Designing a minibinder against a mycobacterial STAS domain protein

How can a small helical protein cover a greasy surface that has charged groups right beside it? Nonpolar side chains gain from leaving water, while charges pay for burial unless they find a partner. That was the problem posed by this site on a STAS domain-containing protein from Mycobacterium.

The target sequence, possibly one domain of the protein, was: MTALPDTYARFERCEPRNRYLIDCGAAQLHVHARGTATVLRLEGDIDVSNANLIGQAIRRFCRLNAPLILDVSHLDFLGVAGLRMLLTLNQEIRHADLHCSVVGGAALRHLTRVFIDHGLPIVDSVSEAMAAVDDRITARRLARSGALHQREPQREKPYAAIETITTLSALG

The starting design, an 83-residue minibinder, was: SKEEERQEKIRIAKEAIREVKIDLVYMEMYLDLDKNYREDNKGSSKRSRELVEEHIEDIKEQIELFESALEEGQRLLKKLEAQ

Backbone model:
Amino acid sequence: MTALPDTYARFERCEPRNRYLIDCGAAQLHVHARGTATVLRLEGDIDVSNANLIGQAIRRFCRLNAPLILDVSHLDFLGVAGLRMLLTLNQEIRHADLHCSVVGGAALRHLTRVFIDHGLPIVDSVSEAMAAVDDRITARRLARSGALHQREPQREKPYAAIETITTLSALG
Amino acid sequence: SKEEERQEKIRIAKEAIREVKIDLVYMEMYLDLDKNYREDNKGSSKRSRELVEEHIEDIKEQIELFESALEEGQRLLKKLEAQ
Repeated sequence: MTALPDTYARFERCEPRNRYLIDCGAAQLHVHARGTATVLRLEGDIDVSNANLIGQAIRRFCRLNAPLILDVSHLDFLGVAGLRMLLTLNQEIRHADLHCSVVGGAALRHLTRVFIDHGLPIVDSVSEAMAAVDDRITARRLARSGALHQREPQREKPYAAIETITTLSALG
Repeated sequence: SKEEERQEKIRIAKEAIREVKIDLVYMEMYLDLDKNYREDNKGSSKRSRELVEEHIEDIKEQIELFESALEEGQRLLKKLEAQ
């Protein structure tokens, strides 16, 4: 085996300066900002053991109200539970009037050959997904607006976990 | 039993630490997106730029709070596991 060529290495290193990792059992969720979009990349295996965990994590980032790019092109395995999770997320994202693109790969295409009317907004690359992002929509959702002052982080019970830690620490 | 109580505290602490870590990623992403927006919109109105700076500062303050909670949670977990 020869060393990887420069062009291959360059394509693999098309990444932003800040990239975050969330462990999801047999899968990892990588998160980063690219322009004004949120890129969510899944690697590893998605099955019944972690599909719900992954879906809940992704839902957290939907609250950023930025265009979403779900990159599933690097998955090693995607089971029916994982496809179901993606379909449910897609419906929720559409109902929230949020732009989403799904970067497909072999694992996803294997399932969508059987589930033809899936409705997922599949594209072939992150670059294609970025081309589809509408800067006007992104600016309207992120900057402010009368409608979406960004319900983060003042919106919900973001402090529940902090309260738990504080309570346990005080008990000893 | 005391050991059962300790294991339950460990489970609860681990779950809370995971939630804080995810919340930190959420806020770091929000900060990154705001910074990218700022770069793309330097020509916007003075008021618009001021609102973006206020959002950035608010998020930085929240990050500091959650980072402190994470450190406390990790210290707690270490103590529980050492018993």

Structures and effects on binding alike were computer predictions, and none was measured. Each trial changed the best design so far, which we will call the template.

1. We began with aspartate in place of Glu19, lysine in place of Asp40 and histidine in place of Phe66. On the target, their respective partners had been Arg60 through a salt bridge, Thr36 only faintly, and Tyr159 with Ile162. The variant was a far poorer predicted binder, and it could not be placed reliably. A shorter acid and a more polar ring may have weakened separate anchors, but no change was tested alone.

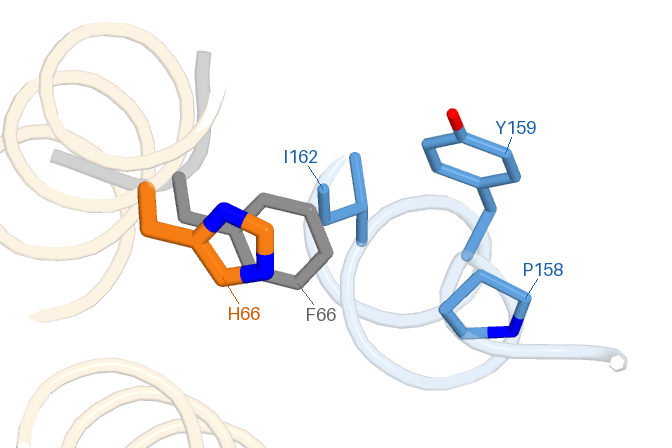
Histidine in place of Phe66 is overlaid on the template's pose, with the old side chain gray, the new one orange and target Pro158, Tyr159 and Ile162 blue. Throughout, dashed lines are the polar contacts of just the one model drawn; the text goes by what most predictions agree on, which may be fewer bonds.

2. Next came valine in place of Ile22, glutamine in place of Met29 and valine in place of Leu33. Binder Ile22 had touched the target's own Ile22 and Arg60, while the other two covered a patch including target Tyr20, Val31, Ala33, Phe61 and Leu64. These changes were expected to reduce affinity sharply. No trustworthy pose emerged, plausibly because smaller or more polar side chains covered that surface badly.

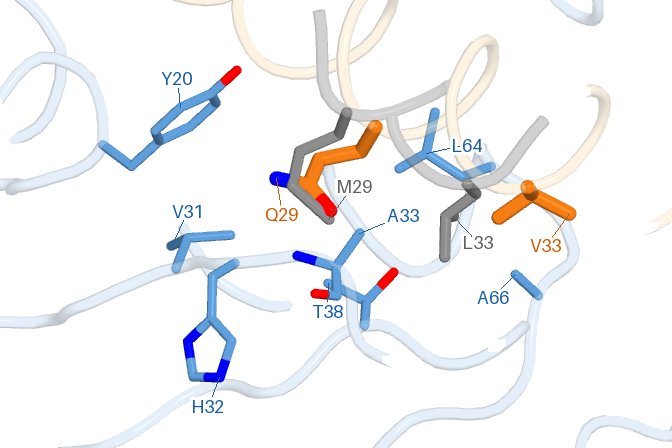
Glutamine in place of Met29 and valine in place of Leu33 appear with target Tyr20, Val31, Ala33 and Leu64.

3. What about threonine in place of Ala16, which nestled against target Ala161, Thr164 and Ile165? This was predicted to be damaging. Threonine kept those neighbours, but other binder residues lost contacts with target Ala161 and Tyr159. Its branched side chain probably needed more room than the closely packed helices allowed.

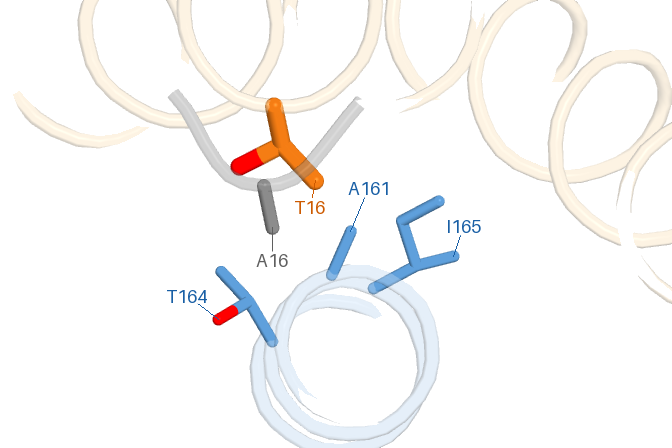
Threonine in place of Ala16 is shown with target Ala161, Thr164 and Ile165.

4. This trial combined histidine in place of Tyr30, alanine in place of Glu64 and lysine in place of Glu72. Tyr30 had rested on target Leu64, Glu64 had no regular partner, and Glu72 had touched target Ile165 and hydrogen-bonded to Ser169. The set was predicted to be tolerated, without gain, so the template stayed. Histidine still met target Leu64, while lysine only grazed Ile165, suggesting that the hydrogen bond was dispensable.

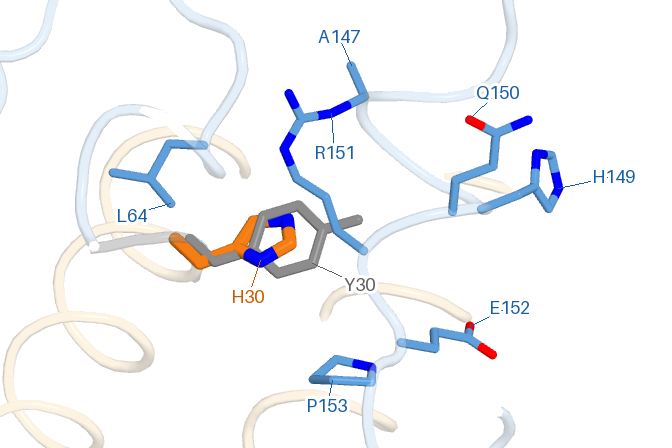
Histidine in place of Tyr30 is shown with target residues including Leu64.

5. Then came aspartate in place of Glu19, aspartate in place of Glu72 and asparagine in place of Leu76. The originals had engaged target Arg60, Ile165 with Ser169, and Leu168, respectively. Predicted binding was much poorer. The binder shifted, Asp19 made no salt bridge, Asp72 had no lasting contact, and Asn76 hydrogen-bonded to the backbone of target Leu168. Shorter reach and lost nonpolar packing could both have contributed.

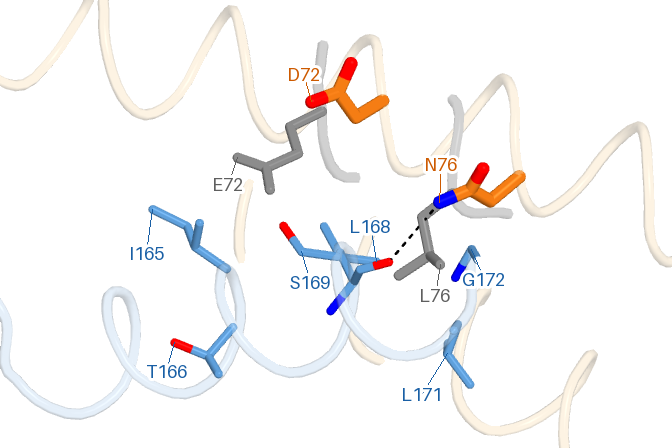
Asparagine in place of Leu76 and aspartate in place of Glu72 appear with target Ile165, Leu168 and Ser169.

6. Here we had valine in place of Ala13, glutamate in place of Ser48 and tyrosine in place of Gln62. Ala13 had brushed target Leu168, Ser48 had no consistent partner, and Gln62 had hydrogen-bonded to target Tyr159. Expected affinity was about the same, and the template was kept. Valine and tyrosine touched the target only lightly and glutamate found no partner, so this hydrogen bond also seemed expendable.

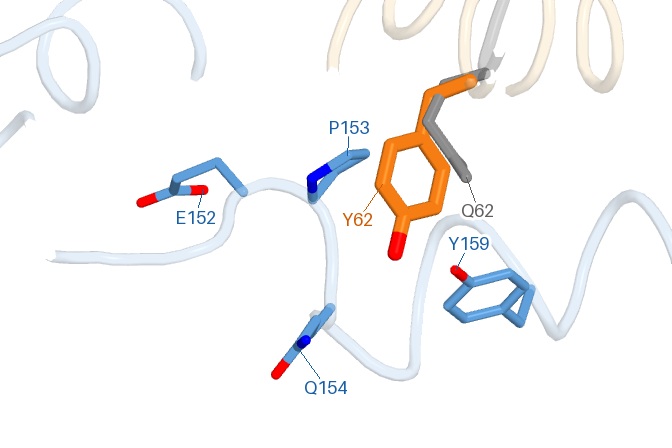
Tyrosine in place of Gln62 is shown with target Glu152 and Tyr159.

7. A single change put glutamine in place of Leu76, which had leaned on target Leu168. It was predicted to be severely damaging. Glutamine lay against target Ser169 instead, and contacts with target Ala161, Ala33 and Gly35 disappeared elsewhere. The leucine pairing probably helped to seat the whole binder, consistent with the earlier asparagine variant.

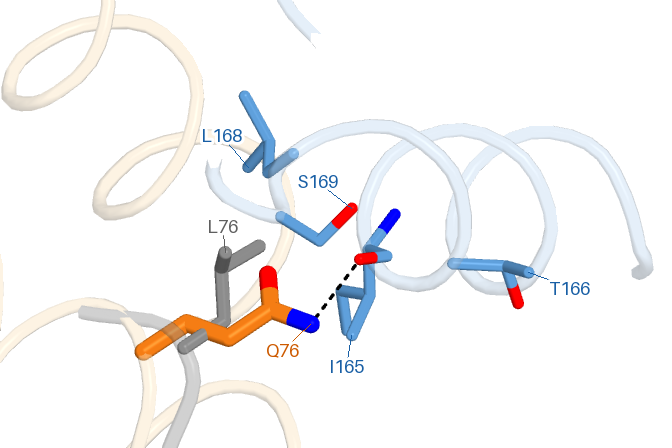
Glutamine in place of Leu76 is shown with target Leu168 and Ser169.

8. We moved to tyrosine in place of Ile17, arginine in place of Asp23 and glutamate in place of Leu33. Ile17 had skimmed target Ile165, Asp23 had paired with target Arg60, and Leu33 had covered target Ala33, Thr36, Ala37 and Leu64. A large reduction in affinity was expected. Without a dependable pose, we could only suspect repulsion between arginines and the cost of burying an acid.

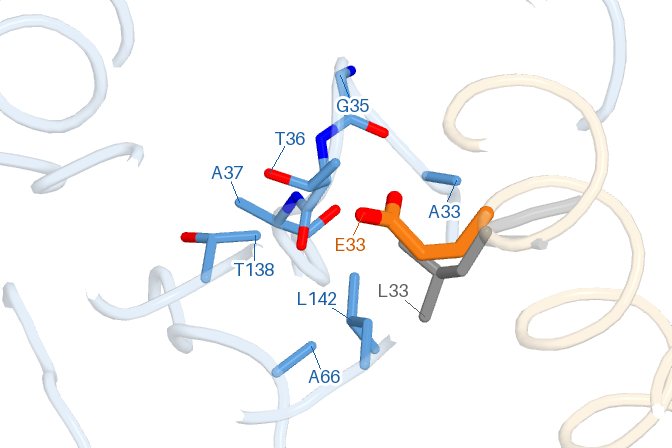
Glutamate in place of Leu33 is overlaid on the template's pose, with target Ala33, Thr36 and Ala37.

9. Valine in place of Ile22 now appeared alone, at the position touching target Ile22 and Arg60. This made a far poorer predicted binder. Valine kept both neighbours, although binder Met29 lost target Leu64. Removing one carbon may have loosened the packing, but the contacts hardly explained so large an effect.

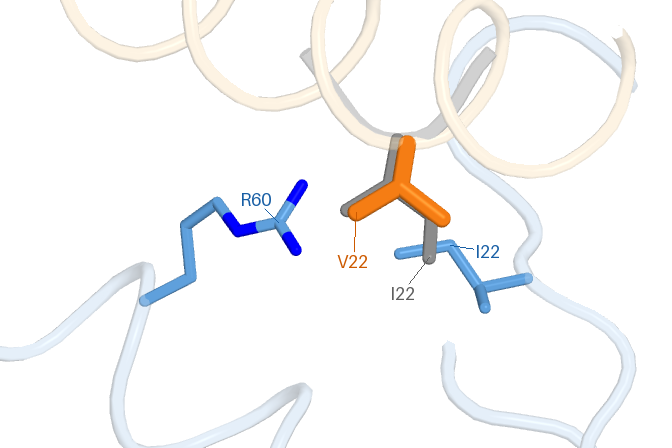
Valine in place of binder Ile22 is shown with target Ile22 and Arg60.

10. The next change was phenylalanine in place of Met27, which had no sustained contact with the target. It was expected to enhance affinity, and this variant became the template. The ring had no sustained contact either, so the interface offered no direct explanation.

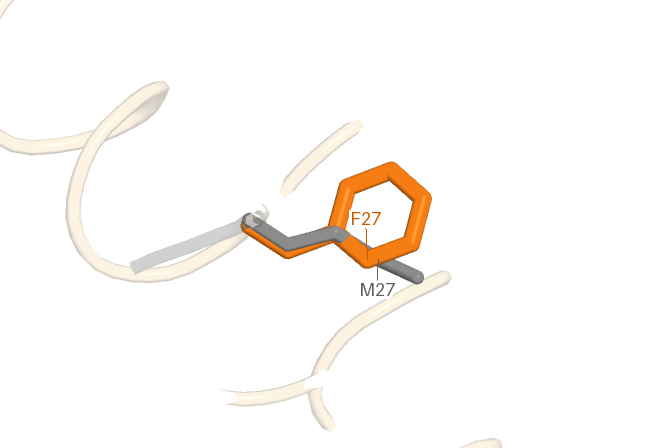
Phenylalanine in place of Met27 is shown with no target residue near enough to draw.

11. Onto that template went phenylalanine in place of Tyr26, serine in place of Asp34 and leucine in place of Gln62. Tyr26 had lain against target Arg60, Arg63 and Leu64, Asp34 had no regular partner, and Gln62 had hydrogen-bonded to target Tyr159. The result was a far better predicted binder, and all three changes were carried forward. In a shifted pose, Phe26 sat among target Ile22, Ala57, Arg60 and Phe61, Leu62 met target Leu64 and Tyr159, and Ser34 grazed target Ala33. Binder Asp23 also gained a salt bridge to target Arg63. Losing the hydroxyl may have let the ring settle into a less polar spot, though the credit could not be divided among the changes.

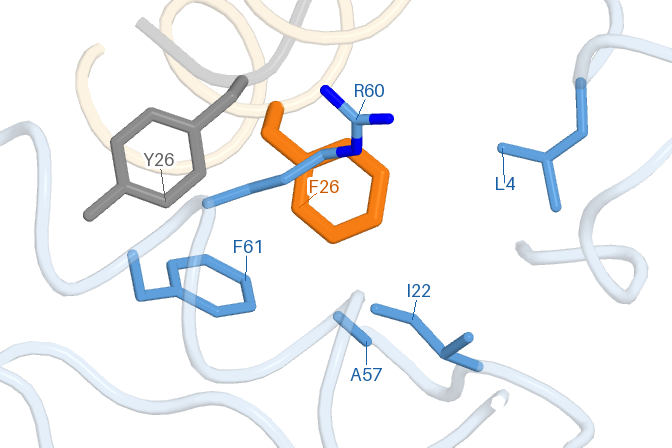
Phenylalanine in place of Tyr26 appears with target Ile22, Ala57, Arg60 and Phe61, the old binder overlaid on the new pose.

12. What about tryptophan in place of Gly73, which had only brushed target Ile165? This was expected to reduce affinity. Tryptophan hydrogen-bonded to target Thr164 and touched Thr167, Leu168 and Leu171, but binder Ile12 and Ala16 lost existing contacts. Its bulk probably disturbed packing worth more than it added.

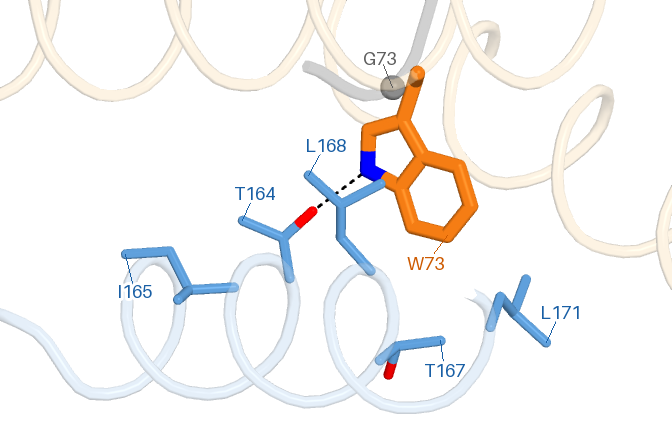
Tryptophan in place of Gly73 is shown with target Thr164, Thr167, Leu168 and Leu171.

13. This trial joined glycine in place of Phe26, lysine in place of Leu33 and lysine in place of Leu76. Phe26 had occupied the site by target Phe61, Leu33 now lay among target Asn18, Arg19, Tyr20, Val31 and His32, and Leu76 still met target Leu168. The combination was predicted to be highly damaging. No pose was convincing, presumably because several nonpolar anchors vanished together.

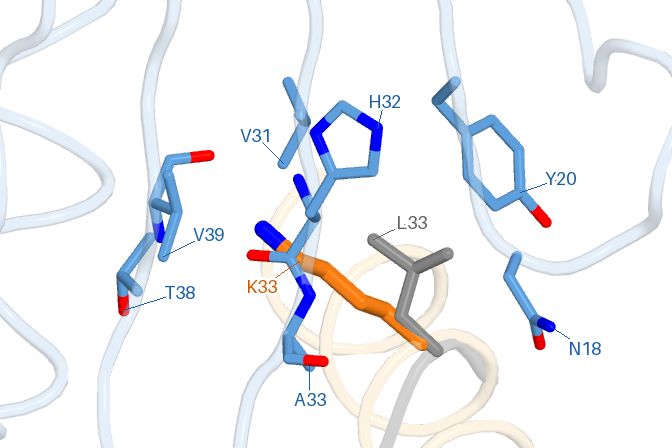
Lysine in place of Leu33 is overlaid on the template's pose, with target Asn18, Tyr20, Val31 and His32.

14. Next were glutamate in place of Ile22, alanine in place of Leu33 and threonine in place of Val52. Their predecessors had touched target Pro5 with Arg60, the Tyr20 patch, and Gly35, respectively. Predicted binding was poorer. Glu22 met target Tyr8 and formed a salt bridge with Arg60, Ala33 kept only target Asn18 and Tyr20, and Thr52 kept target Gly35. Binder Met29 lost target Ile22 and Phe61, so the new charge pair apparently failed to repay the lost packing.

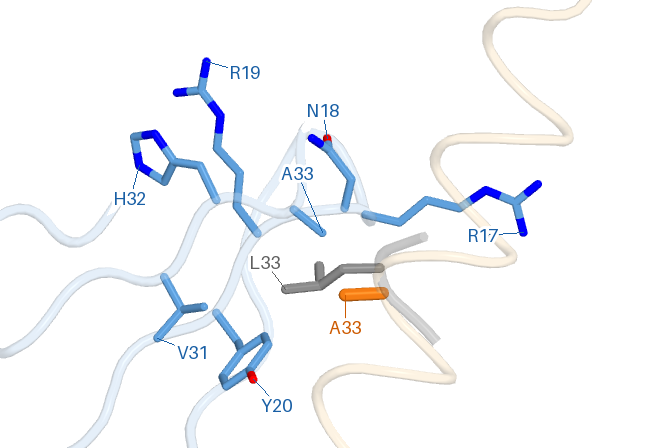
Alanine in place of Leu33 is shown with target Asn18, Tyr20, Val31 and His32.

15. Another single change put aspartate in place of Ile22, the neighbour of target Pro5 and Arg60. Affinity was expected to fall steeply. Aspartate touched target Leu4 and formed a salt bridge with Arg60. Taken with the valine and glutamate variants, this suggested that isoleucine's nonpolar bulk mattered more here than a complementary charge.

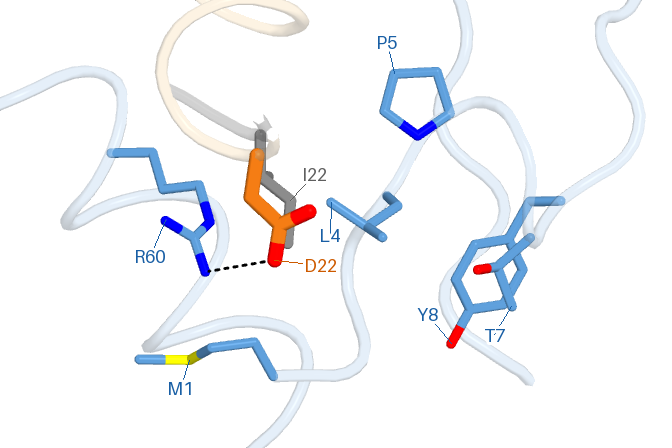
Aspartate in place of Ile22 is shown with target Leu4, Pro5 and Arg60.

The best design came from trial 11 and was a far better predicted binder than the start. It carried Phe26, Phe27, Ser34 and Leu62, and its sequence was: SKEEERQEKIRIAKEAIREVKIDLVFFEMYLDLSKNYREDNKGSSKRSRELVEEHIEDIKELIELFESALEEGQRLLKKLEAQ

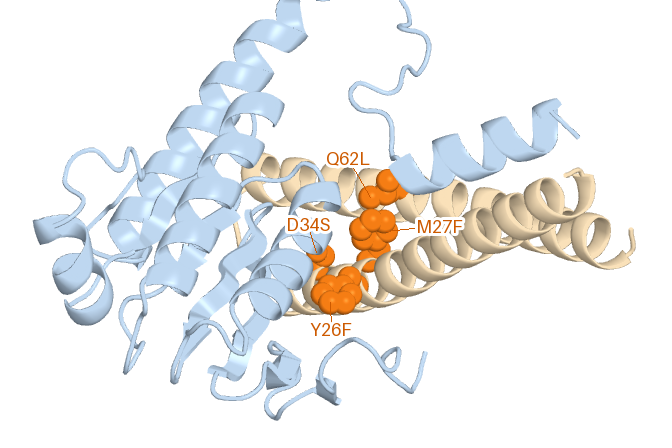
The whole final complex shows the target in pale blue and the binder in pale orange, with side chains changed from the start as orange spheres.

So what did this target want? The predictions favored a nonpolar face on the binder's first helix: isoleucine at 22, phenylalanine at 26 and methionine at 29 around target Arg60 and Phe61, with leucine at 33 by target Tyr20. Phenylalanine at 27 helped too, and in the final pose it reached target Arg63 and Leu64. Binder acids at 19 and 23 paired with the nearby arginines, though neither was tested alone. On the second helix, the favored design set Leu62 and Phe66 against target Tyr159, and Leu76 against target Leu168.

The predictions also favored keeping binder positions 16 and 73 small, while the hydrogen bonds from 62 and 72 appeared negotiable. The changes to avoid were smaller or more polar side chains at the nonpolar anchors, most clearly 22 and 76, even when they offered a new salt bridge or hydrogen bond.